# Nanobody mutants against a Tupanvirus ASCH domain

A binder that sits on β-strands has to suit a surface where greasy and charged side chains lie next to each other. The site on this ASCH domain-containing protein from Tupanvirus posed that problem, with isoleucine, valine and leucine interspersed with lysine and glutamate. The binder was a 118-residue nanobody. All structures and binding effects described here were computed, and none was measured.

Target sequence: MKIWEKSIQNPSETPWADWIICGKKIWEGRLYRDDWTNVRVGDIIIFKYDNNNKNFKVVVTDLKYFIDFGEAFNTLGMGLVPVEGISVEDVVTFYKKYYSEADTIKYGVVAVGVKLL

Starting nanobody: QVQLVESGGGLVQAGGSLRLSCAASRSVTGILLMGWYRQAPGKQRELVADIVTEDYSDYADSVKGRFTIARDNAKNTAYLQMNSLKPEDTAVYYCNAYLLLRSLEELWGQGTQVTVSS

Predicted complex (target, then binder):
């Protein structure tokens, strides 16, 4: 079991942290690069947000791999992005705020199944 | 069946100290997180402190600087040192743990009363 410290964003339009905390979001999407290639089921992630003034802890419950966030959303749906009726195009646009298309093609996506501790 | 067993509660005067202990009823591996919650009459249960390792512990703002959580992994035991106790700390204190075996299991102790007299 390893413990990872990671940042997560919580903007008002897409409150990624709040969605995990309230249980609506059960999949955290990241590019499959760096530390994310070493995360294993059973690991703990300490997510920090609000300029590191807030945090929460999750256990990794599953790992799924996709070519991009469009494929990830088409498979995982509201568990990845809990917005009723959202289009895959809008989901991809949300992720472009964080990840370039070039990097997404280069690395692909890991969806990390999470459960709040 | 794994149970959490609390001890160390009681009556103490304001400004005093207590040390709570929480032990698993038998030796187990896979305890991810241990912590303490408290519930006063008519209030919701609130997190007091939790710990993964000595480098990864968190505290409620109301207890920071007064309470210290520690964990002895060899004994599967968590400790809560409560200093500078206030009447507002009066509550039932519950030990909590997350155990990963075949699946994630959440465990709760029976609770121990802490009463702080003015």

Numbering runs sequentially along each chain and follows no antibody scheme. In the starting model, CDR1 residue L32 lay against target I44 and V59, and its neighbor L33 against target L117. From CDR2, V52 met target I3 and K57, Y56 covered target I3, E5 and I46, and both D50 and D58 paired with target K57. From CDR3, Y98 rested on target L117, and L104 on target V59, K115 and L117.

Each mutant was made from, and compared with, the parent sequence, meaning the best design up to that point.

## 1. Y56→Q

With Y56→Q in CDR2, predicted affinity decreased sharply. The tyrosine had lain across target I3, E5 and I46 and hydrogen-bonded to E5, whereas the mutant could not be placed reliably. Glutamine can also form hydrogen bonds, so the missing feature was probably the broad ring that covered the isoleucines. Y56 was retained.

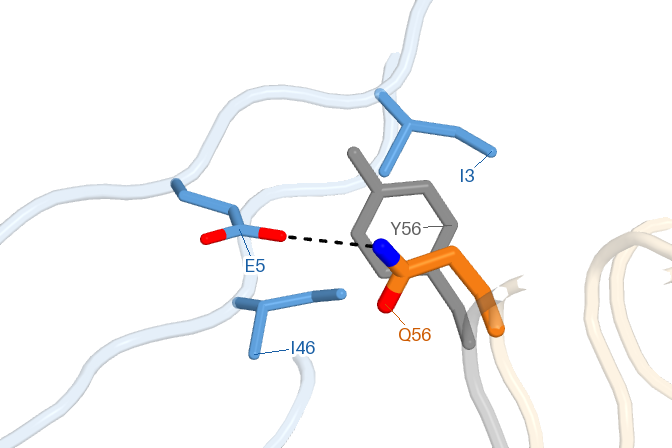
Y56→Q near target I3, E5 and I46, with the old side chain in gray, the new one in orange and target residues in blue. Here and below, any dashes link polar atoms that lie close in one sampled model; the discussion ignores those that don't recur across predictions.

## 2. V52→I, T53→H, D58→L

Combining V52→I, T53→H and D58→L in CDR2 gave a poorer predicted binder, which was dropped. In the parent sequence, V52 met target I3 and K57, T53 grazed target I3, and D58 made a hydrogen bond to target N55 and a salt bridge to K57. The mutant's binding geometry was uncertain. Leucine can make neither of those polar bonds, a plausible cost, but the three effects could not be separated.

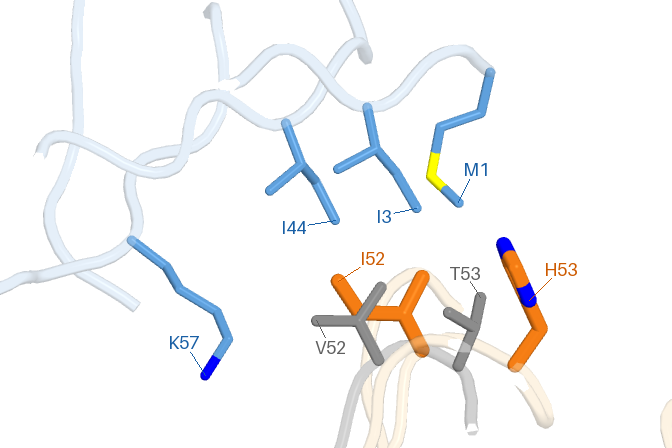
V52→I and T53→H with target M1, I3, I44 and K57.

## 3. L33→F, D50→H, Y98→L

L33→F, D50→H and Y98→L, one in each CDR, greatly reduced predicted binding. No dependable complex emerged, and none was kept. Histidine removed a negative charge facing target K57, while the other mutations reshaped side chains resting on target L117. Either disturbance could have mattered.

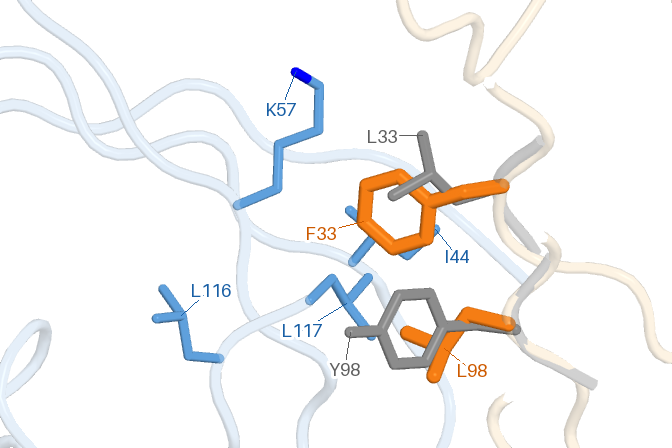
L33→F and Y98→L, overlaid on the earlier design's pose, with target I44, K57, L116 and L117.

## 4. Y98→F

The modelled interaction got stronger with Y98→F in CDR3, and this mutant became the parent sequence. Phenylalanine kept the ring against target L117, and binder V52 gained contact with target I44. Removing the hydroxyl may have suited the nonpolar leucine and let the nanobody settle a little differently.

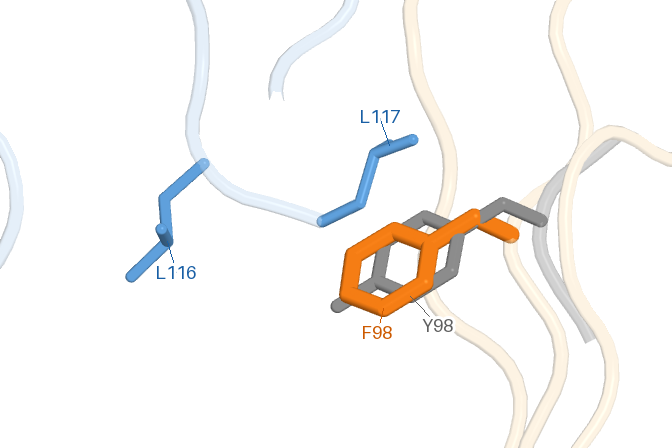
Y98→F beside target L116 and L117.

## 5. Y56→W, D58→N, L104→Y

The mutant carrying Y56→W, D58→N and L104→Y ranked far lower and was discarded. Its position on the target was unresolved. Asparagine gave up the charge that paired with target K57, and bulkier side chains entered both the target's I3/E5/I46 patch and its V59/K115/L117 patch. Lost charge and crowding were both possible causes.

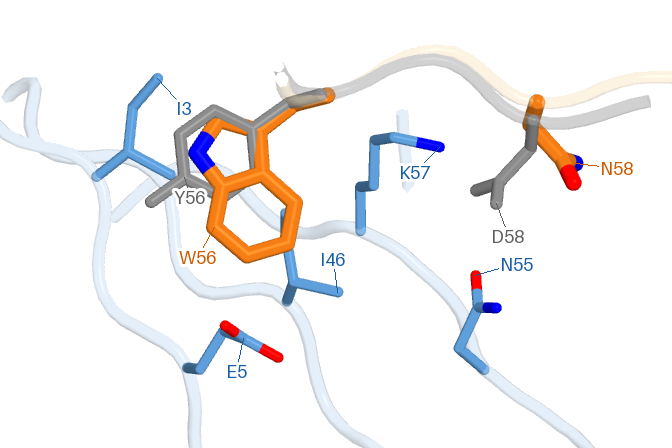
Y56→W and D58→N with target I3, E5, I46, N55 and K57.

## 6. L104→W

On its own, L104→W in CDR3 made the modelled interaction much weaker. Leucine had fitted against target V59, K115 and L117, but the tryptophan mutant had no trustworthy placement. Both residues are hydrophobic, which suggested a problem of shape: the rigid indole may not have fitted where a compact, branched side chain did. L104 stayed.

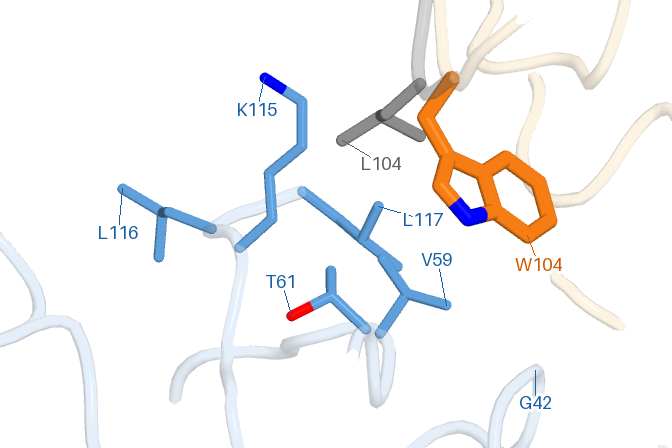
L104→W with target G42, V59, T61, K115, L116 and L117.

## 7. L32→N, Y56→N, F98→L

Predicted affinity decreased steeply with L32→N, Y56→N and F98→L, and the parent sequence stood. The asparagines replaced side chains that had covered target I44 and V59 (from position 32) and I3, E5 and I46 (from position 56), while leucine replaced the ring on target L117. No convincing arrangement was found, perhaps because so much nonpolar surface was removed at once.

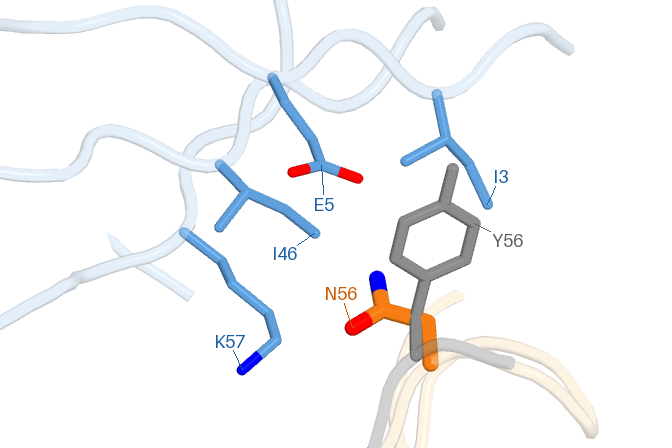
Y56→N, superimposed on the earlier design's pose, with target I3, E5, I46 and K57.

## 8. T53→Q, D58→E, L104→N

T53→Q, D58→E and L104→N together produced a far poorer predicted binder, and were set aside. The model could not settle on a binding mode. T53 had only brushed target I3. Glutamate kept the charge facing target K57 but lengthened its reach, and asparagine offered a polar amide to the largely nonpolar patch around target V59 and L117. The latter seemed a likely mismatch, though it was not isolated.

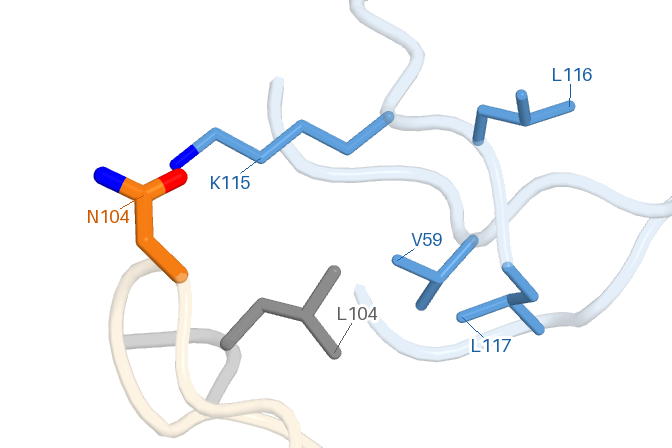
L104→N, overlaid on the earlier design's pose, with target V59, K115, L116 and L117.

## 9. V52→I

Predicted binding was improved by V52→I alone, and the mutation was carried forward. Isoleucine preserved valine's contacts with target I3, I44 and K57 and also reached I46. Its extra carbon presumably filled space among the target's isoleucines. The same mutation had been part of mutant 2, so that setback probably came from its companions, although the parent sequence had since changed.

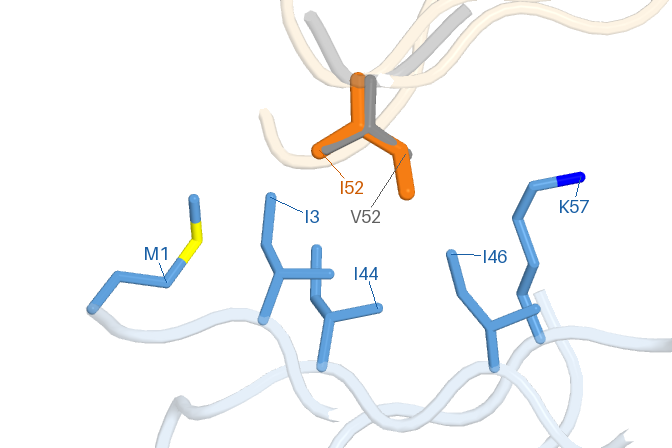
V52→I among target M1, I3, I44, I46 and K57.

## 10. Y56→R

Y56→R ranked lower than the parent sequence and was not adopted. Arginine stayed against target E5 and formed a salt bridge with it, but lost the tyrosine's contacts with target I3 and I46. An ion pair evidently did not make up for uncovering the isoleucines, in keeping with the glutamine result at this position.

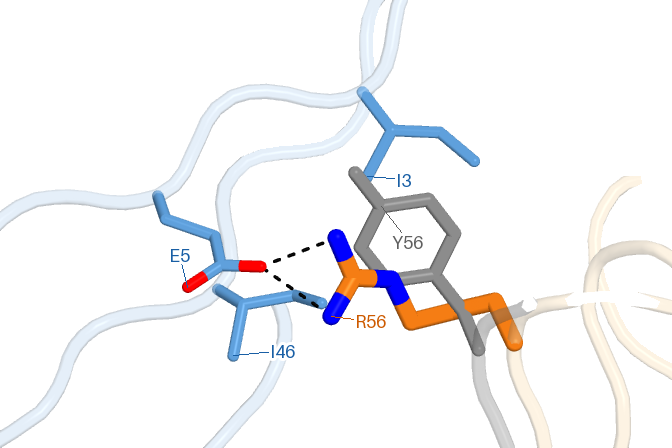
Y56→R with target I3, E5 and I46.

## 11. I52→V, E54→D, Y56→F

With I52→V, E54→D and Y56→F in CDR2, the modelled interaction got weaker, so the parent sequence remained. Valine no longer reached target I46, phenylalanine kept the ring's contacts with target I3, E5 and I46, and position 54 had no lasting target contact in either form. Undoing the gain of mutant 9 could have been explanation enough, leaving the value of the tyrosine hydroxyl unsettled.

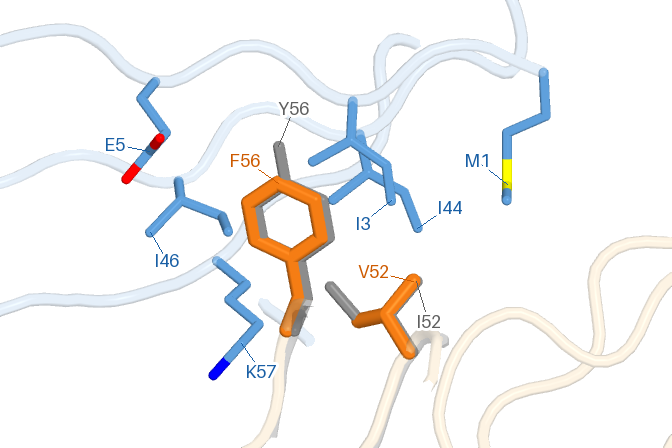
I52→V and Y56→F with target M1, I3, E5, I44, I46 and K57.

## 12. L33→M

L33→M in CDR1 left predicted binding essentially unchanged. Methionine touched target K57 and L117, just as leucine did in the parent sequence, suggesting that either nonpolar side chain could serve. The parent sequence kept L33.

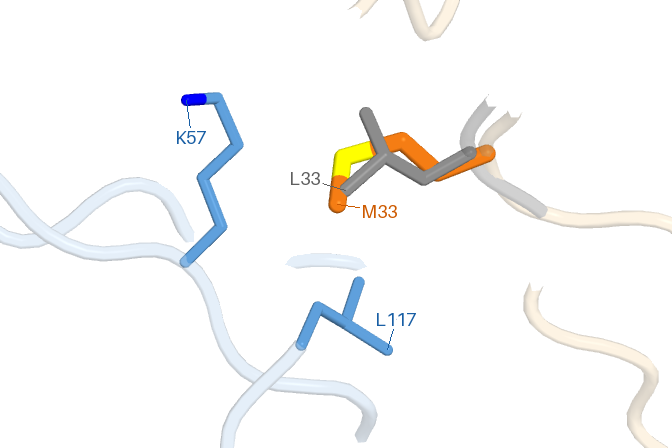
L33→M beside target K57 and L117.

## 13. F98→M

Predicted affinity decreased with F98→M, and F98 was retained. Methionine still touched target L117, and binder Y56 regained its hydrogen bond to target E5, so the contacts alone did not explain the loss. A flat, rigid ring may have supported the target leucine better than a flexible chain.

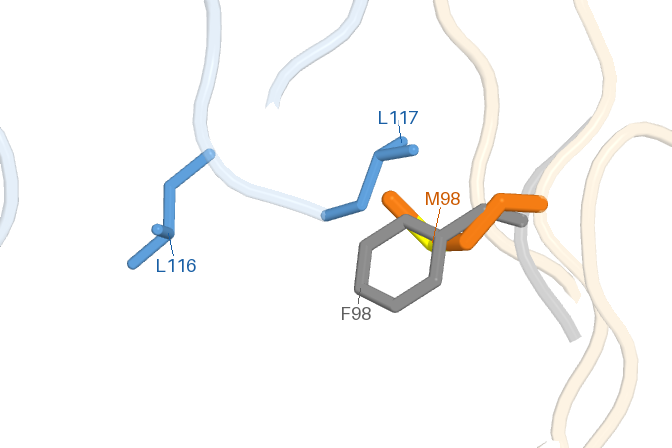
F98→M beside target L116 and L117.

## 14. D50→E, T53→I, Y56→L

The CDR2 combination D50→E, T53→I and Y56→L was a much poorer predicted binder and went no further. Its orientation on the target was uncertain. Glutamate may have displaced the charge paired with target K57, and leucine may have been too small to span target I3, E5 and I46. T53 had been marginal to the interface, but no mutation could be singled out.

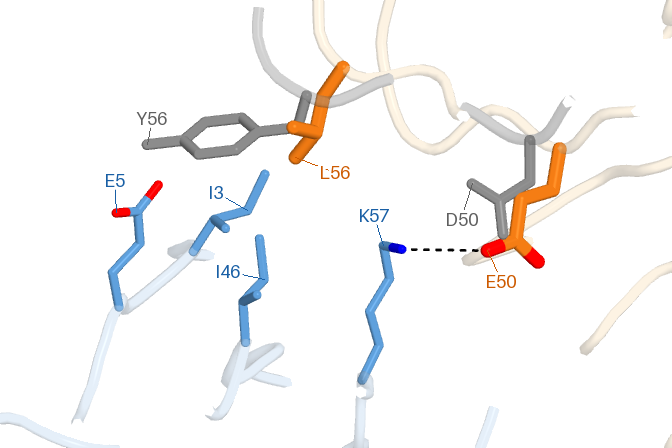
Y56→L and D50→E with target I3, E5, I46 and K57.

## 15. L32→I, L33→M, L100→Y

Predicted affinity increased with L32→I and L33→M in CDR1 plus L100→Y in CDR3, and all three entered the parent sequence. L32 had by then been touching only target V59, whereas I32 also reached M1, I44 and L117. L100 had skimmed target G42 and V59, whereas Y100 lay across V41, G42, V59 and T61. M33 kept target L117 but lost K57 in this model.

Since L33→M had been neutral alone, the wider coverage from positions 32 and 100 was the likelier source of the gain. Glycine has no side chain, so target G42 may have left room for a ring to lie flat.

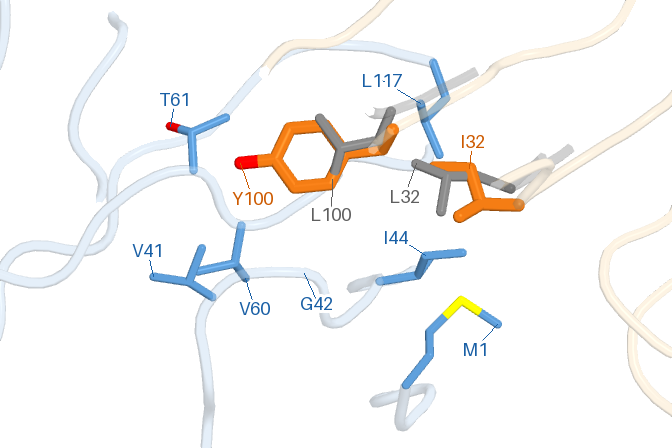
L32→I and L100→Y with target M1, V41, G42, I44, V60, T61 and L117.

## 16. I52→F, F98→Y, L104→Q

I52→F, F98→Y and L104→Q ranked far lower as a set, and the parent sequence was unaltered. No reliable complex was obtained. Phenylalanine may have crowded target I3, I44 and K57, tyrosine restored the hydroxyl disfavored near target L117, and glutamine put a polar group where leucine had met target V59, K115 and L117. Their individual shares were unknown.

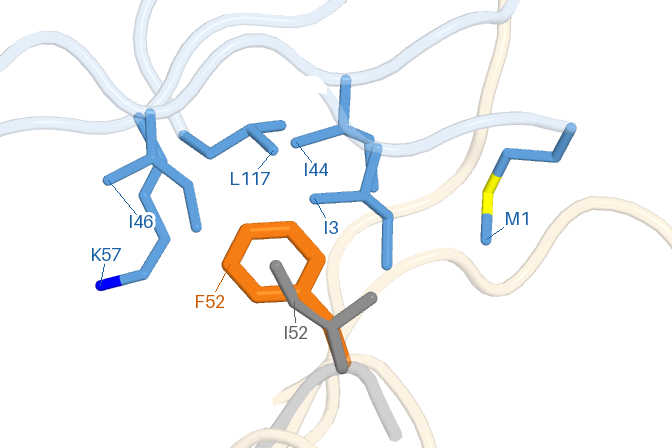
I52→F, superimposed on the earlier design's pose, with target M1, I3, I44, I46, K57 and L117.

## 17. Y100→V

Y100→V reduced predicted binding, so tyrosine stayed. The ring had covered target V41, G42, V59 and T61, while valine made no persistent contact. Together with the glancing contact of the original leucine, this suggested that position 100 needed reach and breadth to engage the surface.

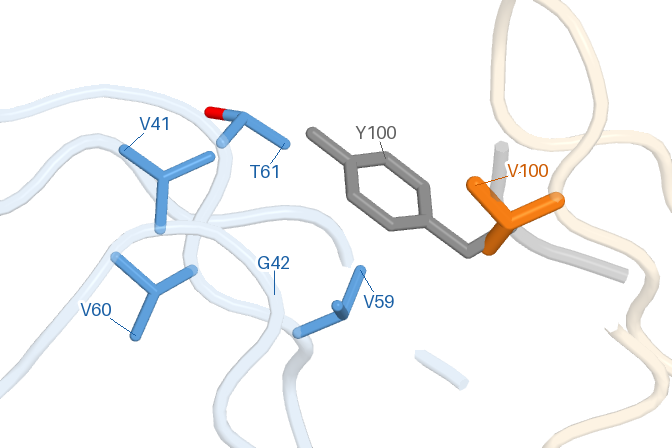
Y100→V with target V41, G42, V59, V60 and T61.

## 18. T29→D, L99→R, L101→T

With T29→D in CDR1 and L99→R and L101→T in CDR3, the modelled interaction got stronger, and all three were kept. None of these positions held a steady target contact before or after, so direct contacts did not account for the gain. An effect on loop shape or electrostatics was possible but untested.

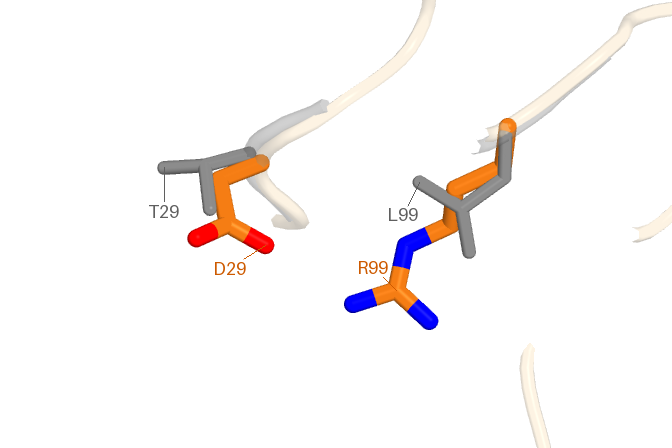
T29→D and L99→R, with no target residue close enough to be drawn.

## The resulting design

Mutant 18 was the best overall, a far better predicted binder than the starting nanobody, with a confidently modelled interface. It carried T29→D, L32→I, L33→M, V52→I, Y98→F, L99→R, L100→Y and L101→T.

Final nanobody: QVQLVESGGGLVQAGGSLRLSCAASRSVDGIIMMGWYRQAPGKQRELVADIITEDYSDYADSVKGRFTIARDNAKNTAYLQMNSLKPEDTAVYYCNAFRYTRSLEELWGQGTQVTVSS

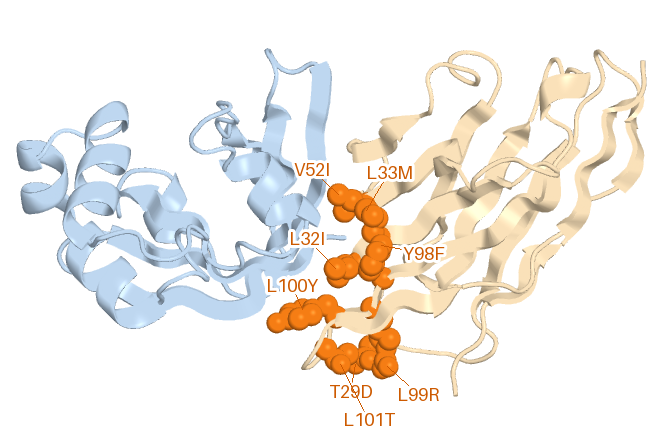
The whole final complex, with the target in pale blue, the binder in pale orange and side chains that differ from the start as orange spheres.

## What this target wants from a binder

The predictions favored close-fitting nonpolar cover. In CDR2, that meant isoleucine at position 52 against target I3, I44 and K57, and an aromatic ring at 56, with tyrosine the best supported, over target I3, E5 and I46. In CDR3, they favored phenylalanine at 98 on target L117, tyrosine at 100 across target V41, G42, V59 and T61, and leucine at 104 against target V59, K115 and L117.

In CDR1, position 33 accepted leucine or methionine, and I32 bridged target M1, I44, V59 and L117, though its benefit was never isolated. D50 and D58 kept their salt bridges to target K57. Every mutant that altered either ranked lower, but each carried other mutations too.

The predictions argued against glutamine or arginine at 56, tyrosine or methionine at 98, valine at 100 and tryptophan at 104. Polar residues at 104 also fared badly, though only in combinations. Overall, they favored keeping the acidic pair beside the target's lysine and matching each nonpolar side chain to the shape of its patch.